The site on this target, a phage tail assembly protein from Pseudomonadota, mixes hydrophobic side chains with acidic and basic ones across a largely helical surface. A binder has to cover nonpolar groups while giving charged neighbours a suitable partner or access to water. The starting design is a 76-residue minibinder with two helices.

Target sequence: MNQTHSQQIIAGHITVQLRQATTFNGVLRDSLTLRAPLVRDIRNAQRLTSDETEREMQLFASLAEVSVAELEGMAWRDYRRLQEAYFRLAADDDTGAGPTAPIAATAG

Starting binder: SEAEALEIEIEVLEFQIAMYRRYLRYLRREIERMERNGGDEEDLEEVRRDYAFFAATYARAKRRLAEVREELAEAQ

Modelled complex:
Amino acid sequence: MNQTHSQQIIAGHITVQLRQATTFNGVLRDSLTLRAPLVRDIRNAQRLTSDETEREMQLFASLAEVSVAELEGMAWRDYRRLQEAYFRLAADDDTGAGPTAPIAATAG
Amino acid sequence: SEAEALEIEIEVLEFQIAMYRRYLRYLRREIERMERNGGDEEDLEEVRRDYAFFAATYARAKRRLAEVREELAEAQ
Repeated sequence: MNQTHSQQIIAGHITVQLRQATTFNGVLRDSLTLRAPLVRDIRNAQRLTSDETEREMQLFASLAEVSVAELEGMAWRDYRRLQEAYFRLAADDDTGAGPTAPIAATAG
Repeated sequence: SEAEALEIEIEVLEFQIAMYRRYLRYLRREIERMERNGGDEEDLEEVRRDYAFFAATYARAKRRLAEVREELAEAQ
């Protein structure tokens, strides 16, 4: 049921439907797809800035292959949906059910 | 090395814990808003279920972080 939080992971990706179409990479889109984060993605975001909000946006930009400036152009409610999608991907990774667990865990 | 791998895991866990904390705060505020405004009971229960799920995920990440920190200390 797509009430507020139902988004499905398909092959380690989540596609977020946007209520307000937004331009990404020169194309007007009504959806955005996130891939599961790699350790490299997380470390790159941390290295770029010490601000936690900026780190999040840098991470999302990398996972969706867009720019931070383009994410800043999103409707706020659509950005929240992007956050929800990321957290579902990250939670799936934590349980070991996801296709890519970028944590360098030894047996976690 | 094992110590380096543990240090990387700590780095990643700390990042994820901070993000989970912010997301859980957001979900709690949504629940409070729905309770105050008399929202649809099915929607409210869905958000509550999501909160419980991500709170459990957050707690596991914190436990793993404590374990990894102890393992790193023993590897030193």

The structures and every effect on binding come from a model's assessment of the interface, so they are computed rather than measured. All mutations are in the binder, and each variant is built on and compared with the baseline, the best design up to that point.

## Variant 1: position 5

The mutation p.Ala5Phe enlarges a first-helix residue that has no lasting contact with the target. Predicted affinity is essentially unchanged. The new ring finds no partner either, while the binder settles a little differently and its Val12 loses touch with the target's Ile42. The position probably lies outside the useful interface. The baseline stays.

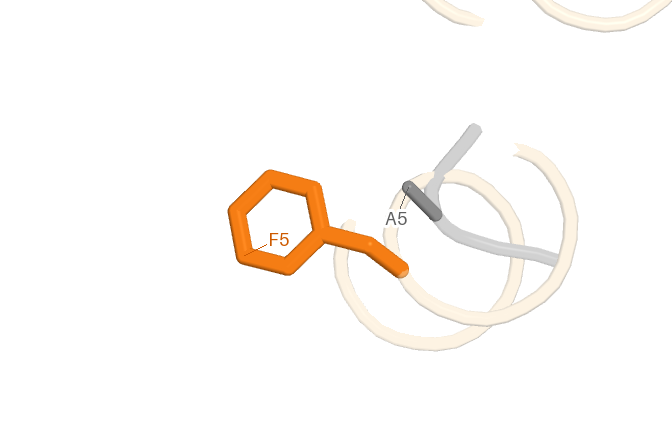
The site of p.Ala5Phe, with no target residue near enough to draw; in close-ups the old side chain is gray, the new one orange and target residues blue. The close-ups each come from a single predicted structure, whose polar contacts are dashed; a bond that most other predictions lack is treated as absent in the text.

## Variant 2: position 12

In the first helix, p.Val12Arg replaces a small branched side chain that rests against the target's Val39 and Ile42. This variant is predicted to bind more weakly and is dropped. The model cannot place the binder with confidence, so its contacts cannot be read. A long, charged side chain is plausibly a poor match for this hydrophobic patch.

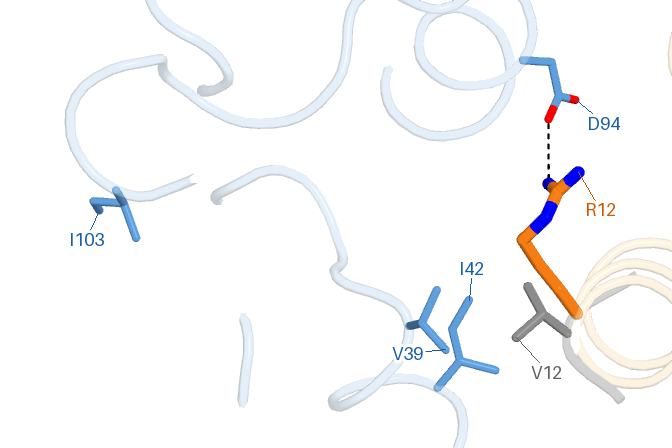
Close-up of p.Val12Arg with the target's Val39, Ile42, Asp94 and Ile103.

## Variant 3: position 5

With p.Ala5Arg, a positive charge takes the place of the alanine that makes no regular target contact. Computed binding stays level, and the baseline is kept. Arginine also goes unpartnered, and the binder again moves, separating its Val12 from the target's Ile42. That both a ring and a charge are tolerated suggests this position contributes little.

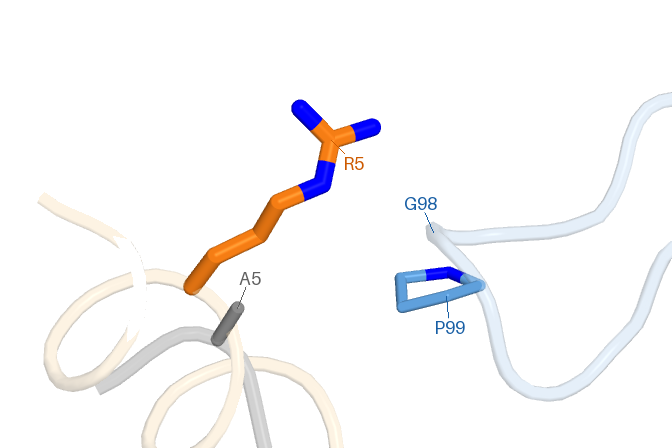
Close-up of p.Ala5Arg with the target's Gly98 and Pro99.

## Variant 4: positions 11, 22 and 43

This variant combines p.Glu11Gln, p.Arg22Trp and p.Asp43Pro. In the binder's first helix, Glu11 forms a salt bridge with the target's Arg43 and a backbone hydrogen bond with its Gln46, while Arg22 pairs with the target's Glu52 and Glu56. The binder's Asp43, in the second helix, has no consistent partner.

Predicted affinity falls, no reliable placement emerges, and the set is discarded. Removing complementary charges could be responsible, as could proline's disruption of helical hydrogen bonding, but the effects cannot be separated.

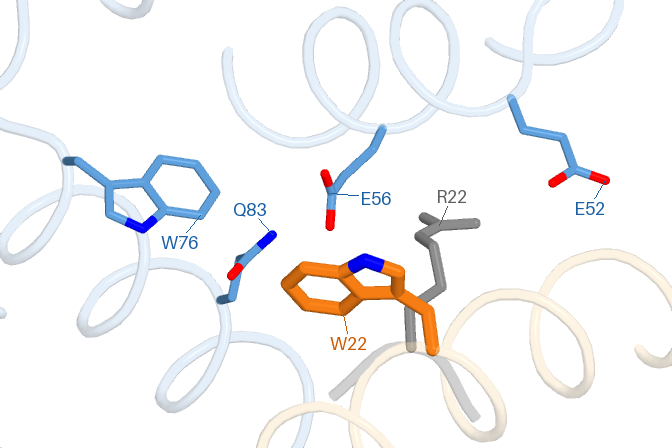
Close-up of p.Arg22Trp with the target's Glu52, Glu56, Trp76 and Gln83.

## Variant 5: position 53

On the second helix, p.Phe53Glu puts an acid in place of a ring that leans against the target's Ala91. The variant is predicted to bind more tightly and becomes the baseline. The glutamate forms a salt bridge with the target's Arg88. A small alanine offers a ring little surface to cover, so pairing with the nearby positive charge is probably a better use of this position.

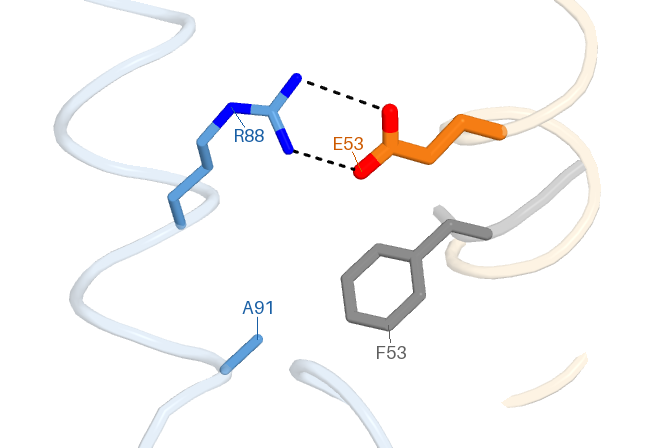
Close-up of p.Phe53Glu with the target's Arg88 and Ala91.

## Variant 6: position 19

The mutation p.Met19Gln alters a first-helix residue nestled among the target's Glu56, Phe60, Tyr86 and Phe87. Computed binding goes down, so methionine stays. Glutamine still touches the target's Tyr86 and Phe87, and even hydrogen-bonds to the tyrosine, but loses Glu56 and Phe60. The hydrogen bond apparently fails to repay the cost of putting a polar amide where a flexible, nonpolar chain fits among aromatic rings.

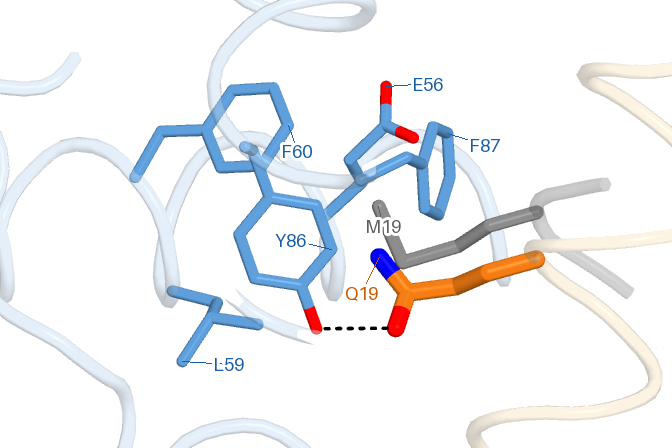
Close-up of p.Met19Gln with the target's Glu56, Leu59, Phe60, Tyr86 and Phe87.

## Variant 7: positions 20, 26 and 61

Here p.Tyr20Leu, p.Tyr26Trp and p.Ala61Phe arrive together. On the binder's first helix, Tyr20 lies against the target's Phe87, and Tyr26 against its Trp76 and Arg80. On the second, Ala61 only grazes the target's Thr100. Predicted affinity rises sharply, and all three mutations enter the baseline.

Leu20 and Trp26 keep their predecessors' partners, while Phe61 reaches the target's Ala91. Elsewhere, the binder's Ile8 meets the target's Val39, and its Arg22 hydrogen-bonds to the target's Thr53. The larger rings may cover more surface, and leucine preserves a nonpolar contact, but no single mutation can be credited.

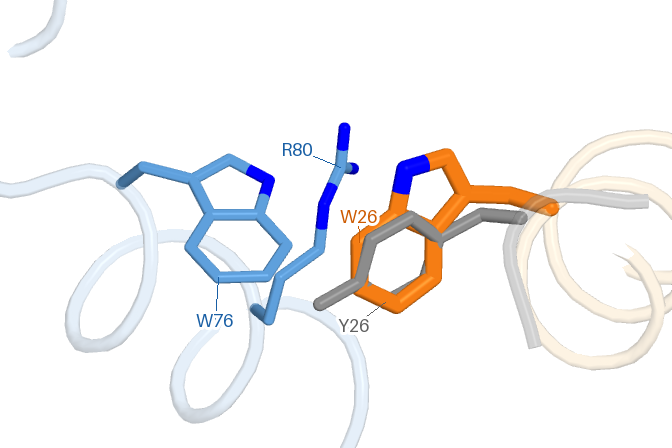
Close-up of p.Tyr26Trp with the target's Trp76 and Arg80.

## Variant 8: position 67

Late in the second helix, p.Glu67Tyr replaces an acid that does not engage the target. Computed binding hardly moves, and the mutation is not kept. Tyrosine is likewise without a partner, although the binder's Tyr23 gains contact with the target's Arg80. Position 67 seems too peripheral for the swap to matter.

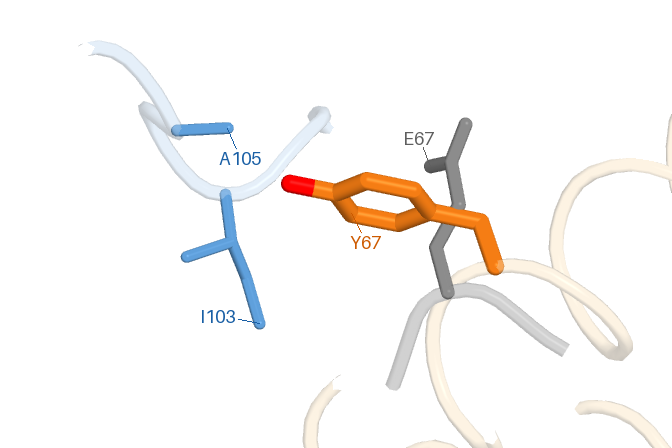
Close-up of p.Glu67Tyr with the target's Ile103 and Ala105.

## Variant 9: position 11

The mutation p.Glu11Tyr removes the first-helix acid that pairs with the target's Arg43 and hydrogen-bonds to its Gln46. The variant is predicted to bind about as tightly as the baseline, which stands. Tyrosine lies along the target's Ile42, Arg43 and Gln46 and retains a hydrogen bond to the glutamine. Broader surface contact may make up for the missing salt bridge.

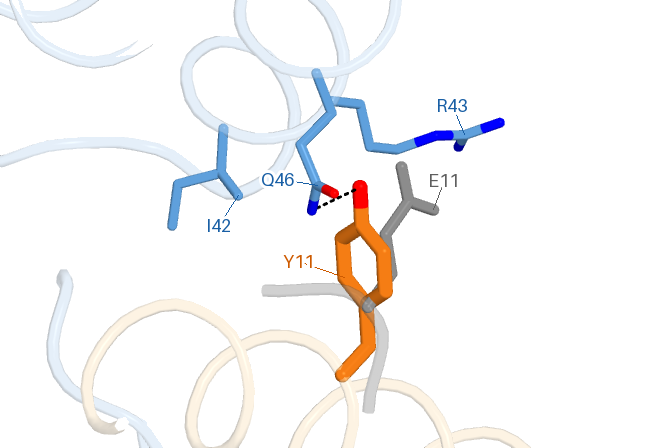
Close-up of p.Glu11Tyr with the target's Ile42, Arg43 and Gln46.

## Variant 10: position 54

In the second helix, p.Phe54Gln replaces a ring touching the target's Glu84, Phe87 and Arg88. This is predicted to boost binding, and it is carried forward.

Glutamine keeps only the contact with the target's Phe87. The binder's Tyr23 and Glu46 now engage the target's Arg80, the latter through a salt bridge, though Glu46 also approaches the like-charged target residue Glu84. The binder's Glu11 loses its hydrogen bond to the target's Gln46. A slimmer, polar side chain may suit the charged surroundings and let the helix settle more favorably.

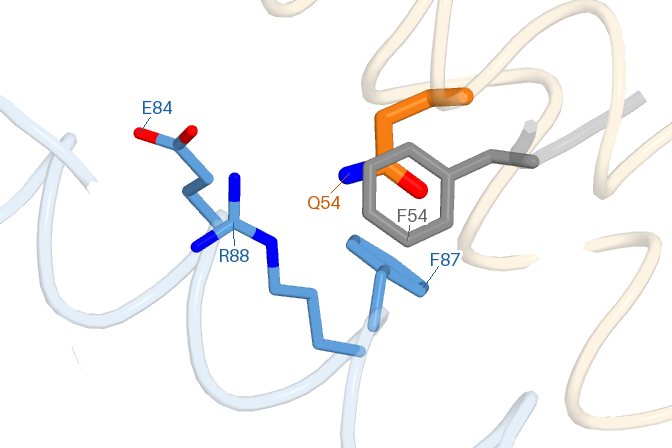
Close-up of p.Phe54Gln with the target's Glu84, Phe87 and Arg88.

## Variant 11: positions 5, 8 and 15

The first helix receives p.Ala5Tyr, p.Ile8Val and p.Phe15Thr. The binder's Ala5 has no regular partner, its Ile8 touches the target's Val39, and its Phe15 sits among the target's Ile42, Gln46, Arg55 and Leu59. Together the mutations are predicted to diminish binding, and none is retained.

Tyr5 stays clear of the target, and Val8 merely brushes the target's Val39 and Arg43. Thr15 keeps the target's Ile42 and hydrogen-bonds to Gln46, but loses Arg55 and Leu59. The binder's Val12, Thr57 and Phe61 also shed contacts. Shrinking the side chains at 8 and 15 likely loosens the fit, though their shares are unknown.

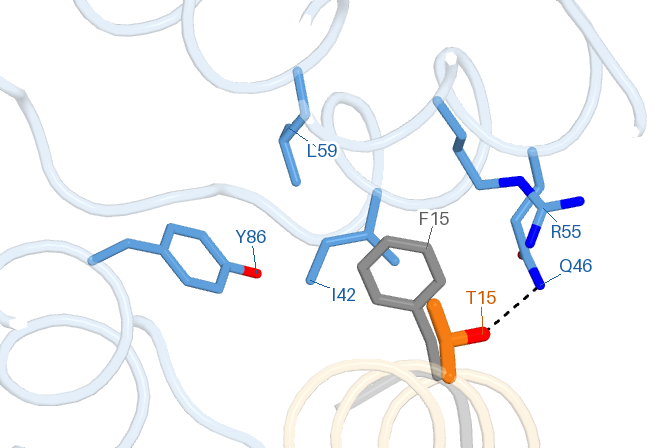
Close-up of p.Phe15Thr with the target's Ile42, Gln46, Arg55, Leu59 and Tyr86.

## Variant 12: position 50

The mutation p.Asp50His changes a second-helix acid that forms a salt bridge with the target's Arg80 while lying against the like-charged Glu84. Computed binding drops steeply, so aspartate remains.

Histidine touches the target's Glu84 but does not pair with Arg80. The binder's Glu46 loses its bridge to that arginine too, and its Gln16 leaves the target's Tyr86, although its Arg22 gains a bridge to the target's Glu56. Acidic pairing with Arg80 appears to be worth much more than relief from the nearby repulsion.

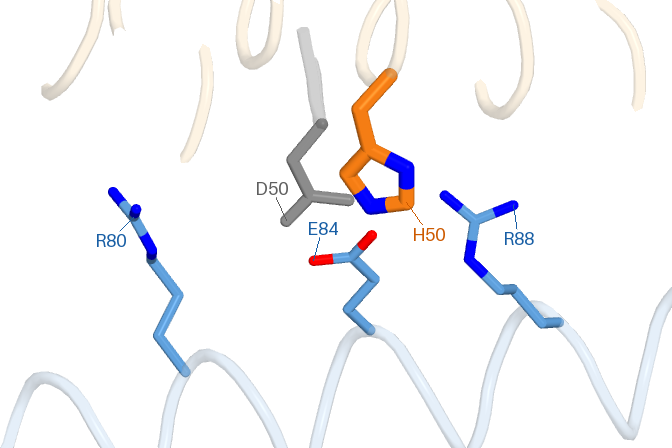
Close-up of p.Asp50His with the target's Arg80, Glu84 and Arg88.

## Variant 13: positions 13, 22 and 46

This variant joins p.Leu13Thr, p.Arg22Trp and p.Glu46Asp. The binder's Leu13 has no lasting target contact. Its Arg22 pairs with the target's Glu52 and hydrogen-bonds to Thr53, and its second-helix Glu46 bridges to the target's Arg80 and Arg81. Predicted affinity falls, leaving the baseline in place.

Thr13 remains unpartnered, Trp22 only skims the target's Glu52 and Thr53, and the shorter Asp46 keeps the target's Arg80 but loses Arg81. The binder's Val47 gains contact with that same Arg80, while its Thr57 leaves the target's Ala91. Lost charge pairing is a plausible cause. Both variants carrying p.Arg22Trp lower computed binding, but neither isolates it.

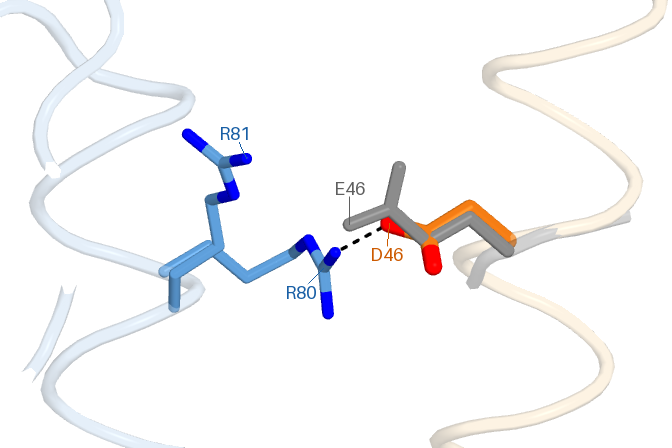
Close-up of p.Glu46Asp with the target's Arg80 and Arg81.

## Variant 14: position 64

With p.Arg64Gln, a second-helix residue lacking a regular target partner loses its charge. Predicted affinity holds steady, and the baseline is unchanged. Glutamine hydrogen-bonds to the target's Thr100, while the binder's Thr57 parts from the target's Ala91. These changes may cancel, or a contact so near the end of the target chain may count for little.

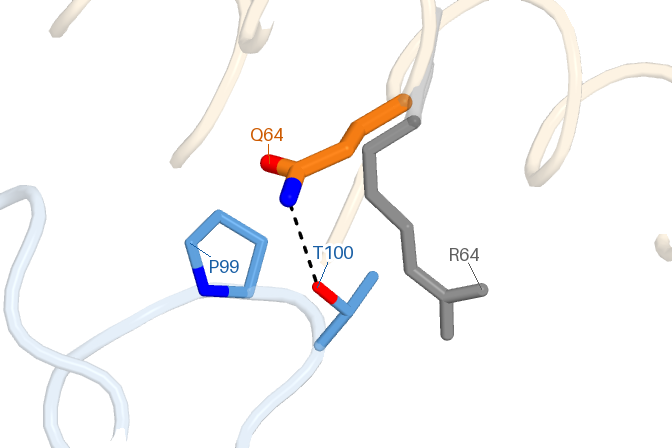
Close-up of p.Arg64Gln with the target's Pro99 and Thr100.

## Variant 15: position 49

The mutation p.Arg49Asn shortens a second-helix side chain that rests against His5 in a target loop. Computed binding is much the same, and the mutation is set aside. Asparagine makes no persistent contact, which suggests that touching this loop adds little.

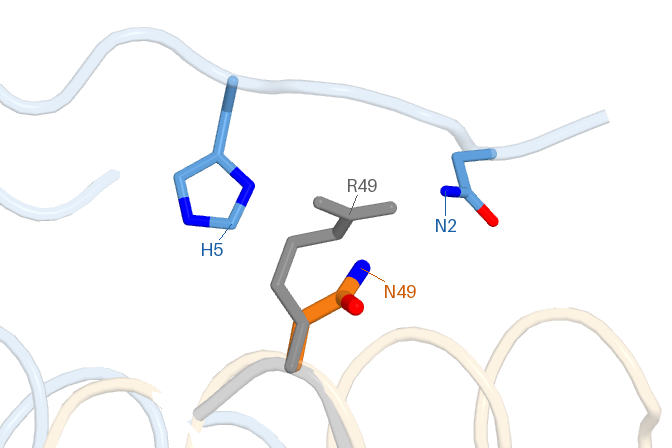
Close-up of p.Arg49Asn with the target's Asn2 and His5.

## Variant 16: position 15

On the first helix, p.Phe15Leu replaces the ring held among the target's Ile42, Gln46, Arg55 and Leu59. The variant is predicted to bind far more weakly, and phenylalanine stays.

Leucine keeps the other partners but no longer reaches the target's Leu59, and the binder's Phe61 loses the target's Ala90. Threonine at this position also misses Leu59. Hydrophobicity alone therefore seems insufficient, and the ring's reach and flat shape probably matter.

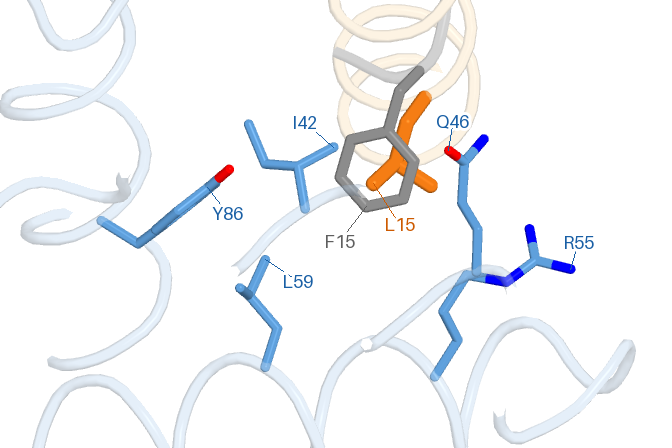
Close-up of p.Phe15Leu with the target's Ile42, Gln46, Arg55, Leu59 and Tyr86.

## The resulting design

The best design is variant 10, which carries p.Tyr20Leu, p.Tyr26Trp, p.Phe53Glu, p.Phe54Gln and p.Ala61Phe. It is predicted to bind far more tightly than the starting design, with a confidently modelled interface.

Final binder: SEAEALEIEIEVLEFQIAMLRRYLRWLRREIERMERNGGDEEDLEEVRRDYAEQAATYARFKRRLAEVREELAEAQ

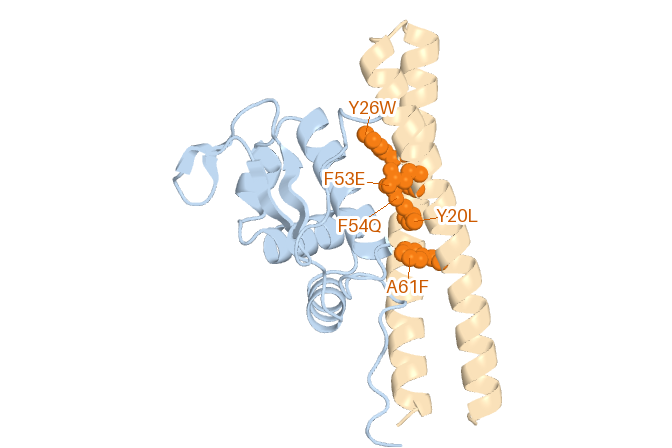
The whole final complex, with the target pale blue, the binder pale orange and side chains that differ from the start shown as orange spheres.

## What this target wants

From the binder's first helix, the predictions favor well-fitted nonpolar side chains: Val12 against the target's Val39 and Ile42, Phe15 reaching the target's Leu59, and Met19 among the target's Phe60, Tyr86 and Phe87. The binder's Leu20, Trp26 and second-helix Phe61 are favored as a group, covering the target's Phe87, Trp76 and Ala91 respectively.

Where the second helix faces the target's arginines, the predictions favor acids, with Asp50 at the target's Arg80 and Glu53 at its Arg88, plus glutamine in place of a ring at binder position 54. The binder's Glu46 and Arg22 also meet opposite charges and look worth keeping, though neither is tested alone.

The changes to avoid, by these predictions, are arginine at binder position 12, a smaller side chain at 15, a polar amide at 19 and loss of the acid at 50. Binder positions 5, 11, 49, 64 and 67 accept the single substitutions tried, with no clear gain in computed binding.